The starting design was a nanobody of 126 residues, modelled against the edge of a β-strand in a DUF5666 domain-containing protein from a Terriglobia bacterium. All structures and binding effects described here were computed, and none was measured in a laboratory. Residues are numbered sequentially along each chain, without an antibody numbering scheme.

Target: MKTVTTLTTVFLGLAVSSFAADFKGFVQDESCSTKPAMKGDAACAKRCIDRGQKAVLVTEDGKIFKLAEQDKIKEHAGHNVTITGKLDGDTISIEKVTM

Starting design: EVQLQASGGGLVQAGGSLRLSCAASGRTSSIKNTAWFRQAPGKEREFVTAITSNDVFKSYTDSVKGRFTISRDNAKNTVYLEMNSLKPEDTAVYYCATAGRILYDGPVRPDLYDYWGQGTQVTVSS

Computed backbone of the complex, before any changes:
């Protein structure tokens, strides 16, 4: 009888961060978020997001975060907010939004 | 070079509050990220909270979210940790650490921090 012992190496996937974070920024439409001249343009942000452009969070230092829950953020278009949530790559999963 | 002095620890009853301070000296303009870590006896050092130098990004481990608040005073080159609703499991030596770059993706990793303060003991009695 041949006894075959299979060693299974369990490869743990990438570590999932278990921390929450607060992100301060301006709720802007994605199309204008990369244009320095449009930074902080509330009228553009409100109009473009109302027309279906995706909202992003633009920080003071110019970092752009994607937002997973568009329905949670649309009412804040053109405003500075603090988003509490979890970061996955460059996308925030929104738990709470405060102004 | 950066020097860090952590202070404000002590003995408190469960439910109590403490404020820790991390005062920085030296090349303080190089500081982009400040974090608090803690280590209980016989355990590995664990991440507690971090703040970026521009206040854009704050992060908290889940067990302290809603109870701990990190803040900074640029005039004093000092980062504060307000600890409220303290629990016996918060008992540890608390360390502050700094990095020369903003750590949006990795504030929990001790190996990314260049400078470390001496610890300050927090003891929470039941």

The binder's CDR2 and adjoining framework ran alongside the target strand, with Val56, Lys58 and Tyr60 forming backbone hydrogen bonds to target Lys24, Asp22 and Ala20, respectively. Between them, binder Phe57 and Ser59 rested against target side chains. Framework residues Asp62 and Lys65 formed salt bridges with target Lys86 and Glu95. From CDR3, Tyr104 reached target Asp61, Lys63 and Phe65, while Pro107 and Val108 lay against target Phe19. This design was the initial baseline.

## Variant 1: V56R+V108M

Binder Val56 in CDR2 paired with the backbone of target Lys24 and touched Thr59, and Val108 in CDR3 contacted target Phe19. The V56R+V108M variant was predicted to bind less tightly than the baseline and was dropped. Its placement was too uncertain to assign contacts. Both edits replaced a compact, strand-favoring valine with a long, flexible side chain, but their effects could not be separated.

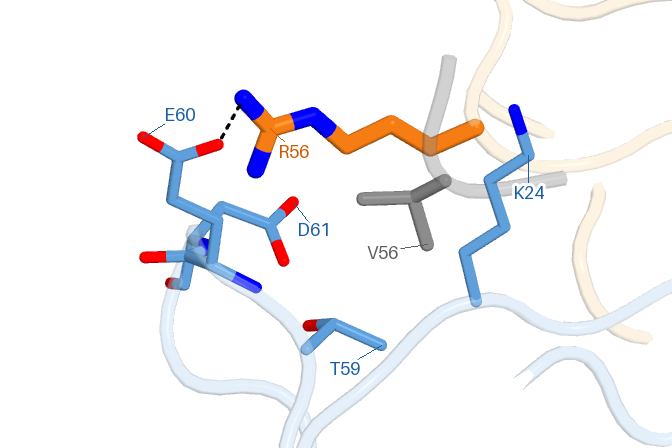
V56R is shown with target Lys24, Thr59, Glu60 and Asp61, with the old side chain gray, the new one orange and target residues blue. Only one of the repeated predictions is pictured each time, with dashes for its possible hydrogen bonds; the text follows the consensus of the predictions, so the two can differ.

## Variant 2: S59N+Y104N

Binder Ser59 in CDR2 lay against target Phe19 and Ala21. Tyr104 in CDR3 hydrogen-bonded to target Asp61 and leaned on Lys63 and Phe65. With S59N+Y104N, the binder's predicted hold loosened, and the pair was discarded. No reliable orientation emerged. Asparagine could have crowded position 59 or lacked the reach and ring surface of tyrosine at 104.

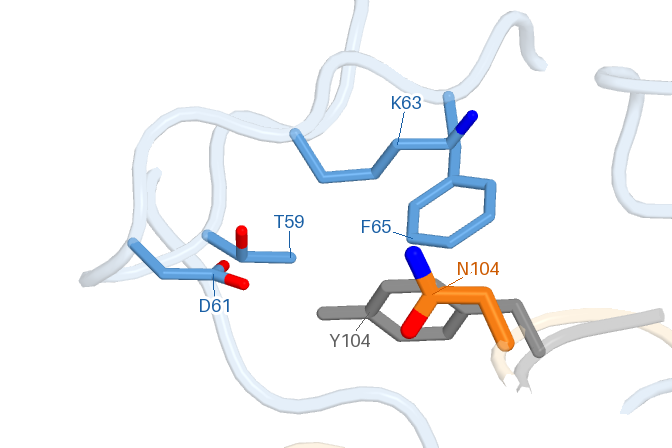
Y104N is shown with target Thr59, Asp61, Lys63 and Phe65, the variant being overlaid on the earlier design's pose.

## Variant 3: F57H

Phe57, in the binder's CDR2, sat against target Ala21 and Phe23. With F57H, the binder appeared in the model to bind less tightly, so the edit was not kept. The complex was poorly defined. Histidine retains a ring but adds polar nitrogens, which probably suited this hydrophobic patch less well.

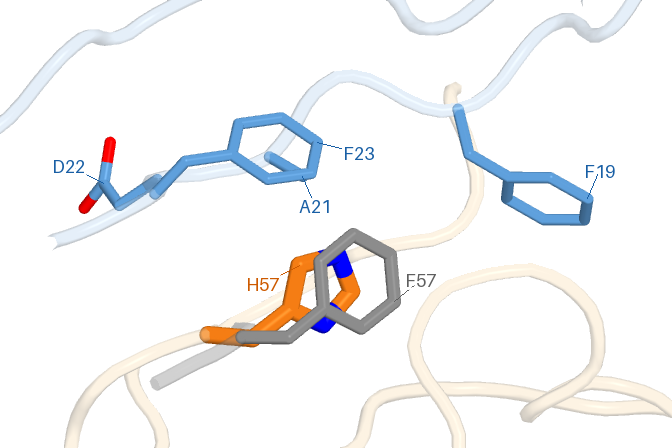
F57H is shown with target Phe19, Ala21, Asp22 and Phe23.

## Variant 4: D105Q

Binder Asp105 in CDR3 had no consistent contact with the target. With D105Q in place, predicted binding stayed about level, and the baseline stood. The variant could not be positioned with confidence, so any contacts made by the longer, uncharged side chain remained unknown.

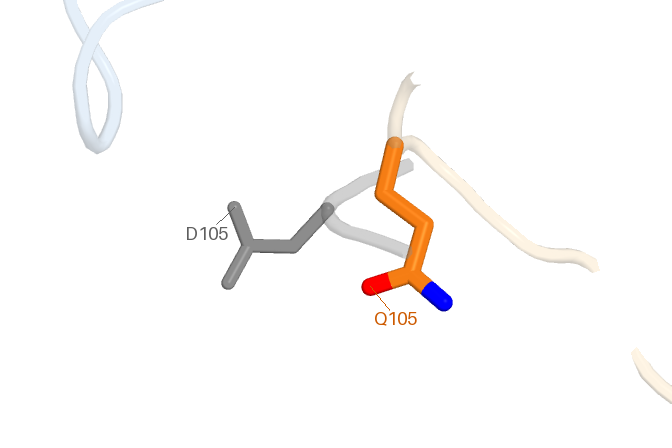
D105Q is shown with no target residue near enough to draw.

## Variant 5: P107F

Pro107 in the binder's CDR3 rested on target Phe19. The model estimated that P107F left binding roughly unchanged, and the edit was not adopted. The binding geometry was uncertain. Phenylalanine offers more hydrophobic surface but gives up proline's restraint on the loop, and these effects may have cancelled.

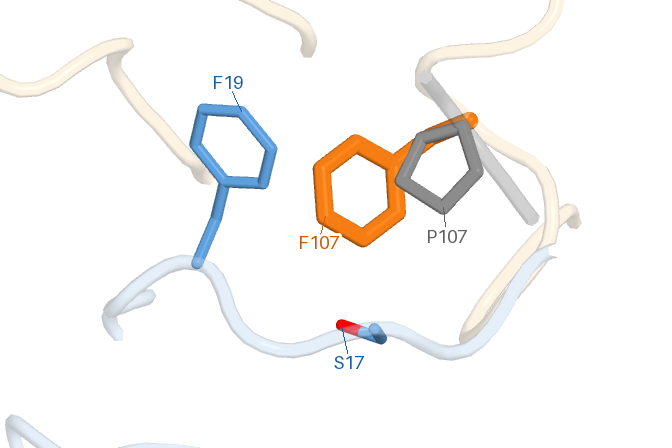
P107F is shown with target Ser17 and Phe19.

## Variant 6: S59G

S59G removed the small binder side chain that met target Phe19 and Ala21. This variant was predicted to bind about as tightly as the baseline, which was retained. Gly59 only grazed target Phe19, Ala20 and Ala21, but binder Phe47 and Phe57 now reached Phe19, and Tyr104 lay closer against target Asp61. These contacts may have compensated, and the serine hydroxyl seemed dispensable.

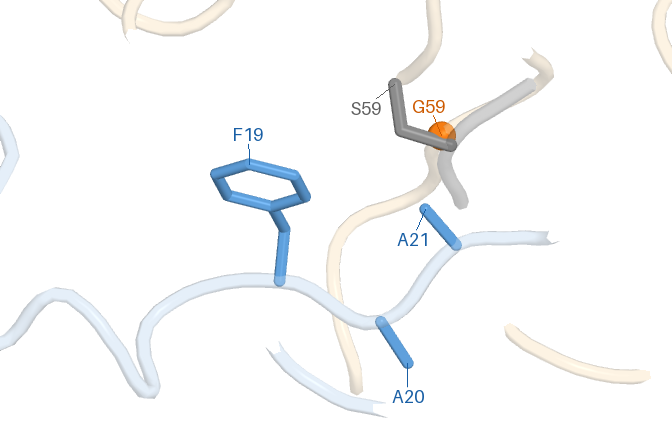
S59G is shown with target Phe19, Ala20 and Ala21.

## Variant 7: V56E

V56E put an acid in place of the binder valine that touched target Thr59 and paired with the Lys24 backbone. The modelled hold on the target loosened, and valine stayed. No dependable pose was obtained. Since the variant carrying arginine here had also lost ground, the position may prefer a compact, β-branched residue to a long side chain of either charge.

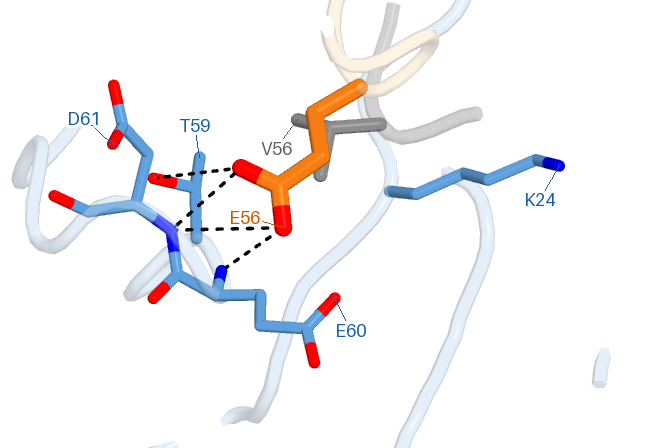
V56E is shown with target Lys24, Thr59, Glu60 and Asp61.

## Variant 8: S59R

S59R introduced a long, positive side chain where binder Ser59 met target Phe19 and Ala21. The binder appeared to bind less tightly in the prediction, and the edit was rejected. Its contacts could not be established. Given that glycine was tolerated, arginine was plausibly too large for the space between the paired strands, and too polar for these neighbors.

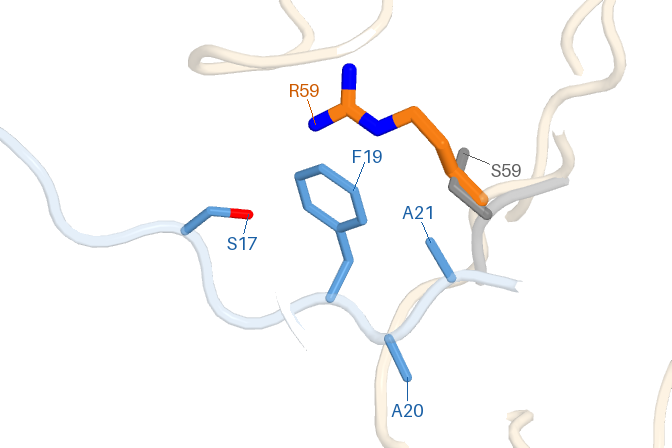
S59R is shown with target Ser17, Phe19, Ala20 and Ala21, the variant being overlaid on the earlier design's pose.

## Variant 9: F57E

F57E exchanged the binder ring lying on target Ala21 and Phe23 for a carboxylate. With this edit in place, predicted binding fell, and the baseline was kept. The model did not settle on an arrangement. As with histidine, the likely cost was a polar group on a nonpolar surface, where it would lose water without gaining a partner.

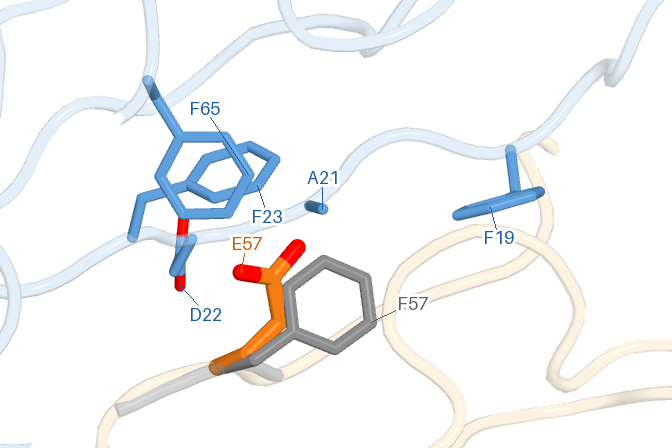
F57E is shown with target Phe19, Ala21, Asp22, Phe23 and Phe65, the variant being overlaid on the earlier design's pose.

## Variant 10: D55V

Binder Asp55 in CDR2 only brushed target Lys24. The model estimated that D55V diminished binding, so aspartate remained. The variant's position on the target was unresolved. Even with little direct contact, the acid may have attracted the lysine or supported the CDR2 turn, roles that valine would fill poorly.

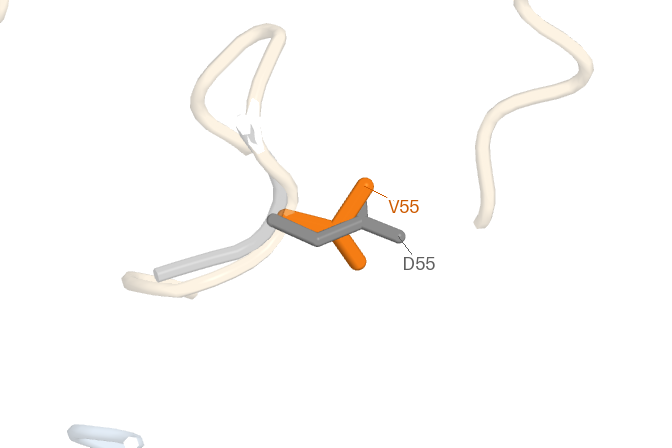
D55V is shown with no target residue within drawing range.

## Variant 11: S59F

S59F placed an aromatic ring at the binder serine facing target Phe19 and Ala21. The variant was expected to bind less tightly than the baseline and was set aside. It yielded no trustworthy pose. Hydrophobic phenylalanine and charged arginine had now both lowered predicted binding while glycine had not, suggesting that size was the main constraint.

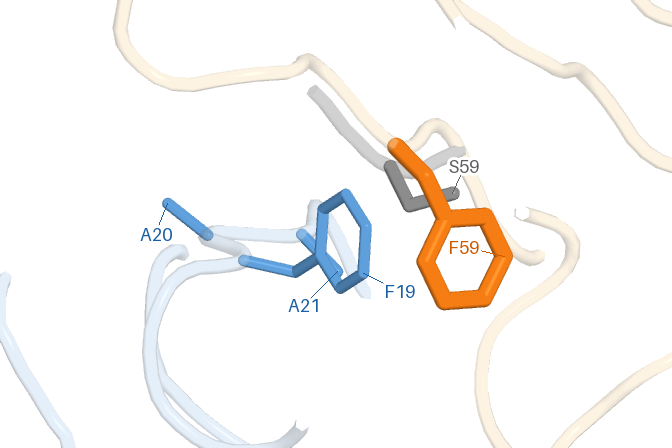
S59F is shown with target Phe19, Ala20 and Ala21.

## Variant 12: D55W

D55W substituted a large ring system for the binder aspartate at the fringe of target Lys24. The predicted grip weakened, and the edit was not carried forward. Contacts again could not be assigned. Valine and tryptophan differ greatly in size, so their shared outcome pointed to the loss of aspartate's charge or turn-forming tendency.

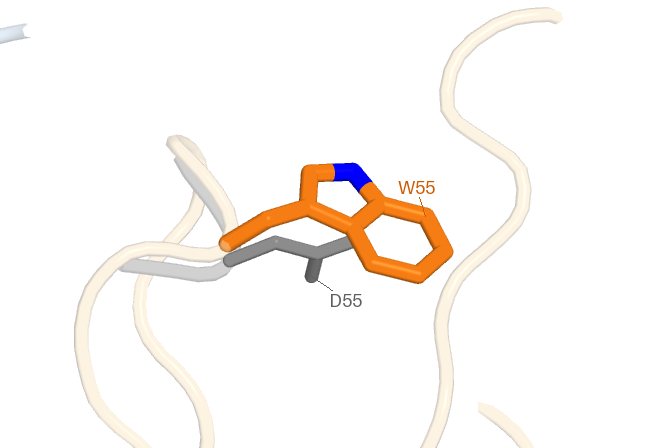
D55W is shown with no target residue close enough to appear.

## Variant 13: F57M

F57M replaced the binder phenylalanine on target Ala21 and Phe23 with an unbranched, sulfur-containing side chain. The binder appeared to bind far more tightly in the model, and this variant became the baseline. Met57 kept both contacts and also reached target Phe19. Unlike histidine and glutamate, methionine preserved the nonpolar character of the position, and its flexibility probably let it fit among the target's rings better than a rigid phenyl group.

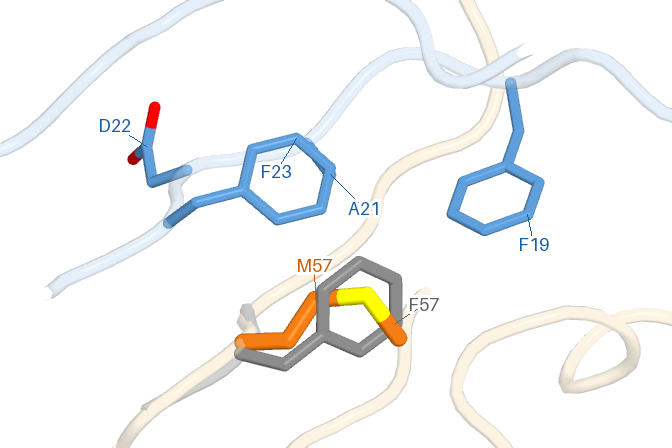
F57M is shown with target Phe19, Ala21, Asp22 and Phe23.

## Variant 14: G106E

In the baseline carrying Met57, binder Gly106 in CDR3 made no persistent target contact. With G106E in place, computed binding stayed about level, and glycine was retained. Glu106 found no lasting partner either, consistent with a side chain left in solvent.

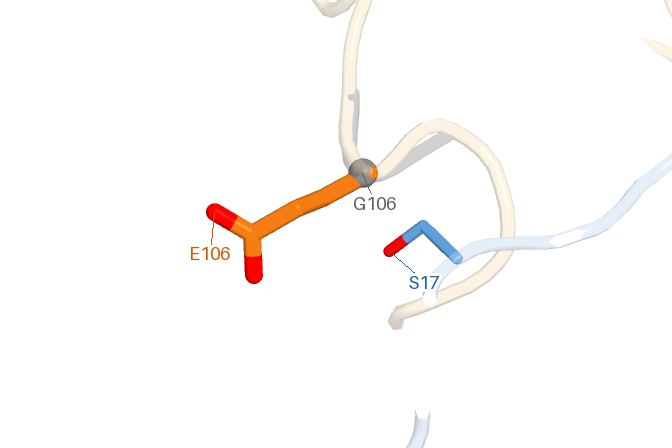
G106E is shown with target Ser17.

## Variant 15: N54R

In the current baseline, binder Asn54 in CDR2 hydrogen-bonded to target Asp61. The model estimated that N54R diminished binding, and the edit was dropped. Arg54 lay against target Glu60 and formed a salt bridge with it, but the bond to Asp61 was gone. An exposed ion pair made by a flexible side chain may have been worth less than the hydrogen bond it replaced.

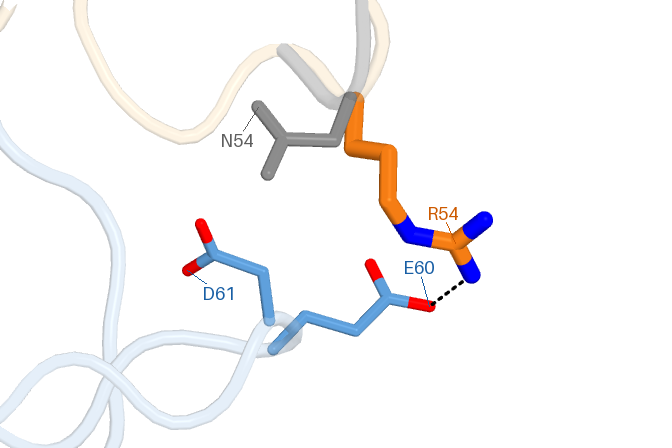
N54R is shown with target Glu60 and Asp61.

## Variant 16: K58R

Binder Lys58 in CDR2 paired with target Asp22 through the backbone. The K58R variant was predicted to bind more tightly and became the new baseline. Arg58 kept that hydrogen bond, and binder Asp55 gained a salt bridge with target Lys24. The benefit may therefore have been indirect, through a small adjustment of CDR2, since the arginine's own contacts did not explain it.

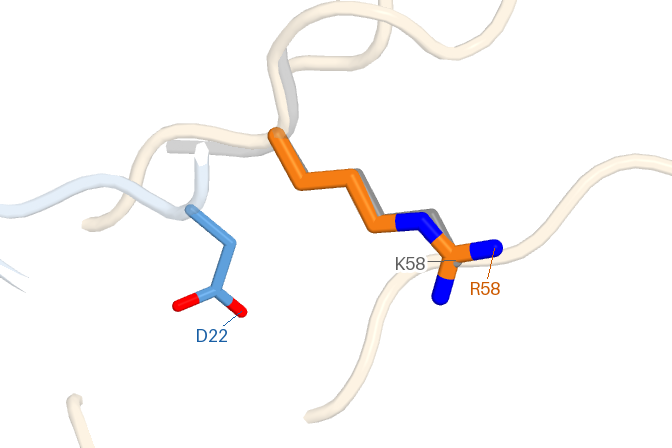
K58R is shown with target Asp22.

## Variant 17: D105Q+V108L

In the baseline carrying Met57 and Arg58, neither Asp105 nor Val108 of the binder's CDR3 touched the target consistently. With D105Q+V108L, the predicted hold tightened, and both edits were kept. Gln105 hydrogen-bonded to target Asp90 and the backbone of Gly89, while Leu108 settled against target Phe19. A neutral amide can donate hydrogen bonds to an acidic loop that would repel aspartate, and leucine reaches farther than valine. D105Q alone had made little difference on the starting design, but the baseline had since changed and V108L was never tried alone, so neither edit could be credited individually.

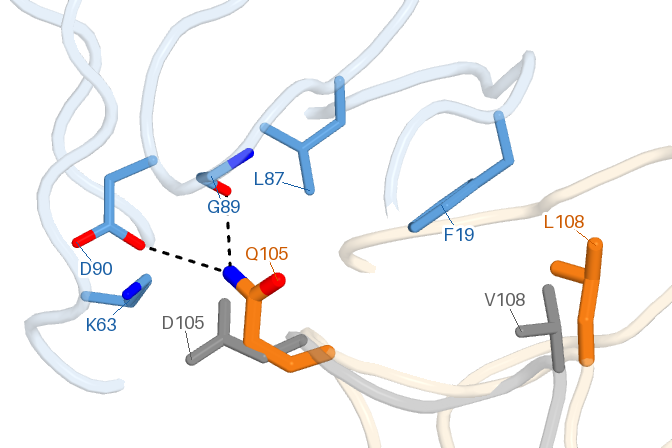
D105Q+V108L is shown with target Phe19, Lys63, Leu87, Gly89 and Asp90.

## The final design and the target's preferences

The best design carried F57M+K58R+D105Q+V108L. It was predicted to bind far more tightly than the starting design, and its interface was modelled with confidence.

Final design: EVQLQASGGGLVQAGGSLRLSCAASGRTSSIKNTAWFRQAPGKEREFVTAITSNDVMRSYTDSVKGRFTISRDNAKNTVYLEMNSLKPEDTAVYYCATAGRILYQGPLRPDLYDYWGQGTQVTVSS

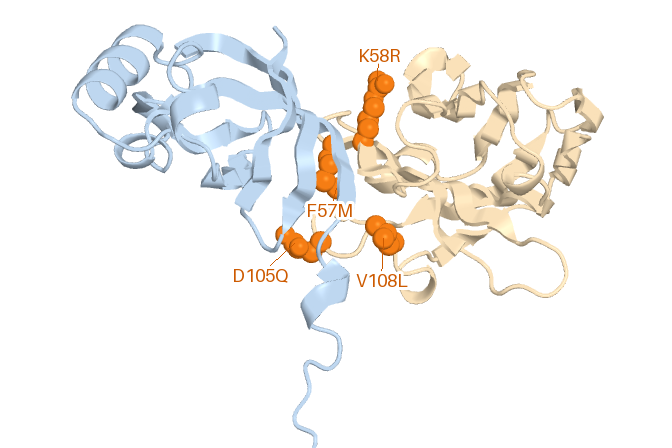
The whole final complex is shown with the target pale blue, the binder pale orange and the side chains that differ from the start as orange spheres.

The predictions favored a binder that paired its backbone at positions 56, 58 and 60 with target Lys24, Asp22 and Ala20, and covered the hydrophobic patch of target Phe19, Ala21 and Phe23. That patch was best served by a flexible, nonpolar methionine at binder position 57 and a small residue at 59, with Pro107 and Leu108 also meeting Phe19. Valine was preferred at 56, and arginine at 58 despite its proximity to the like charge of target Lys24.

Around this core, the favored design matched binder Asp55, Asp62 and Lys65 to target Lys24, Lys86 and Glu95, although the latter two pairs were never varied. It also kept Tyr104 against target Asp61, Lys63 and Phe65, and offered Gln105 to target Gly89 and Asp90. The predictions argued against polar residues at binder position 57, bulk at 59, long charged side chains at 56, hydrophobic replacements for Asp55 and arginine in place of Asn54.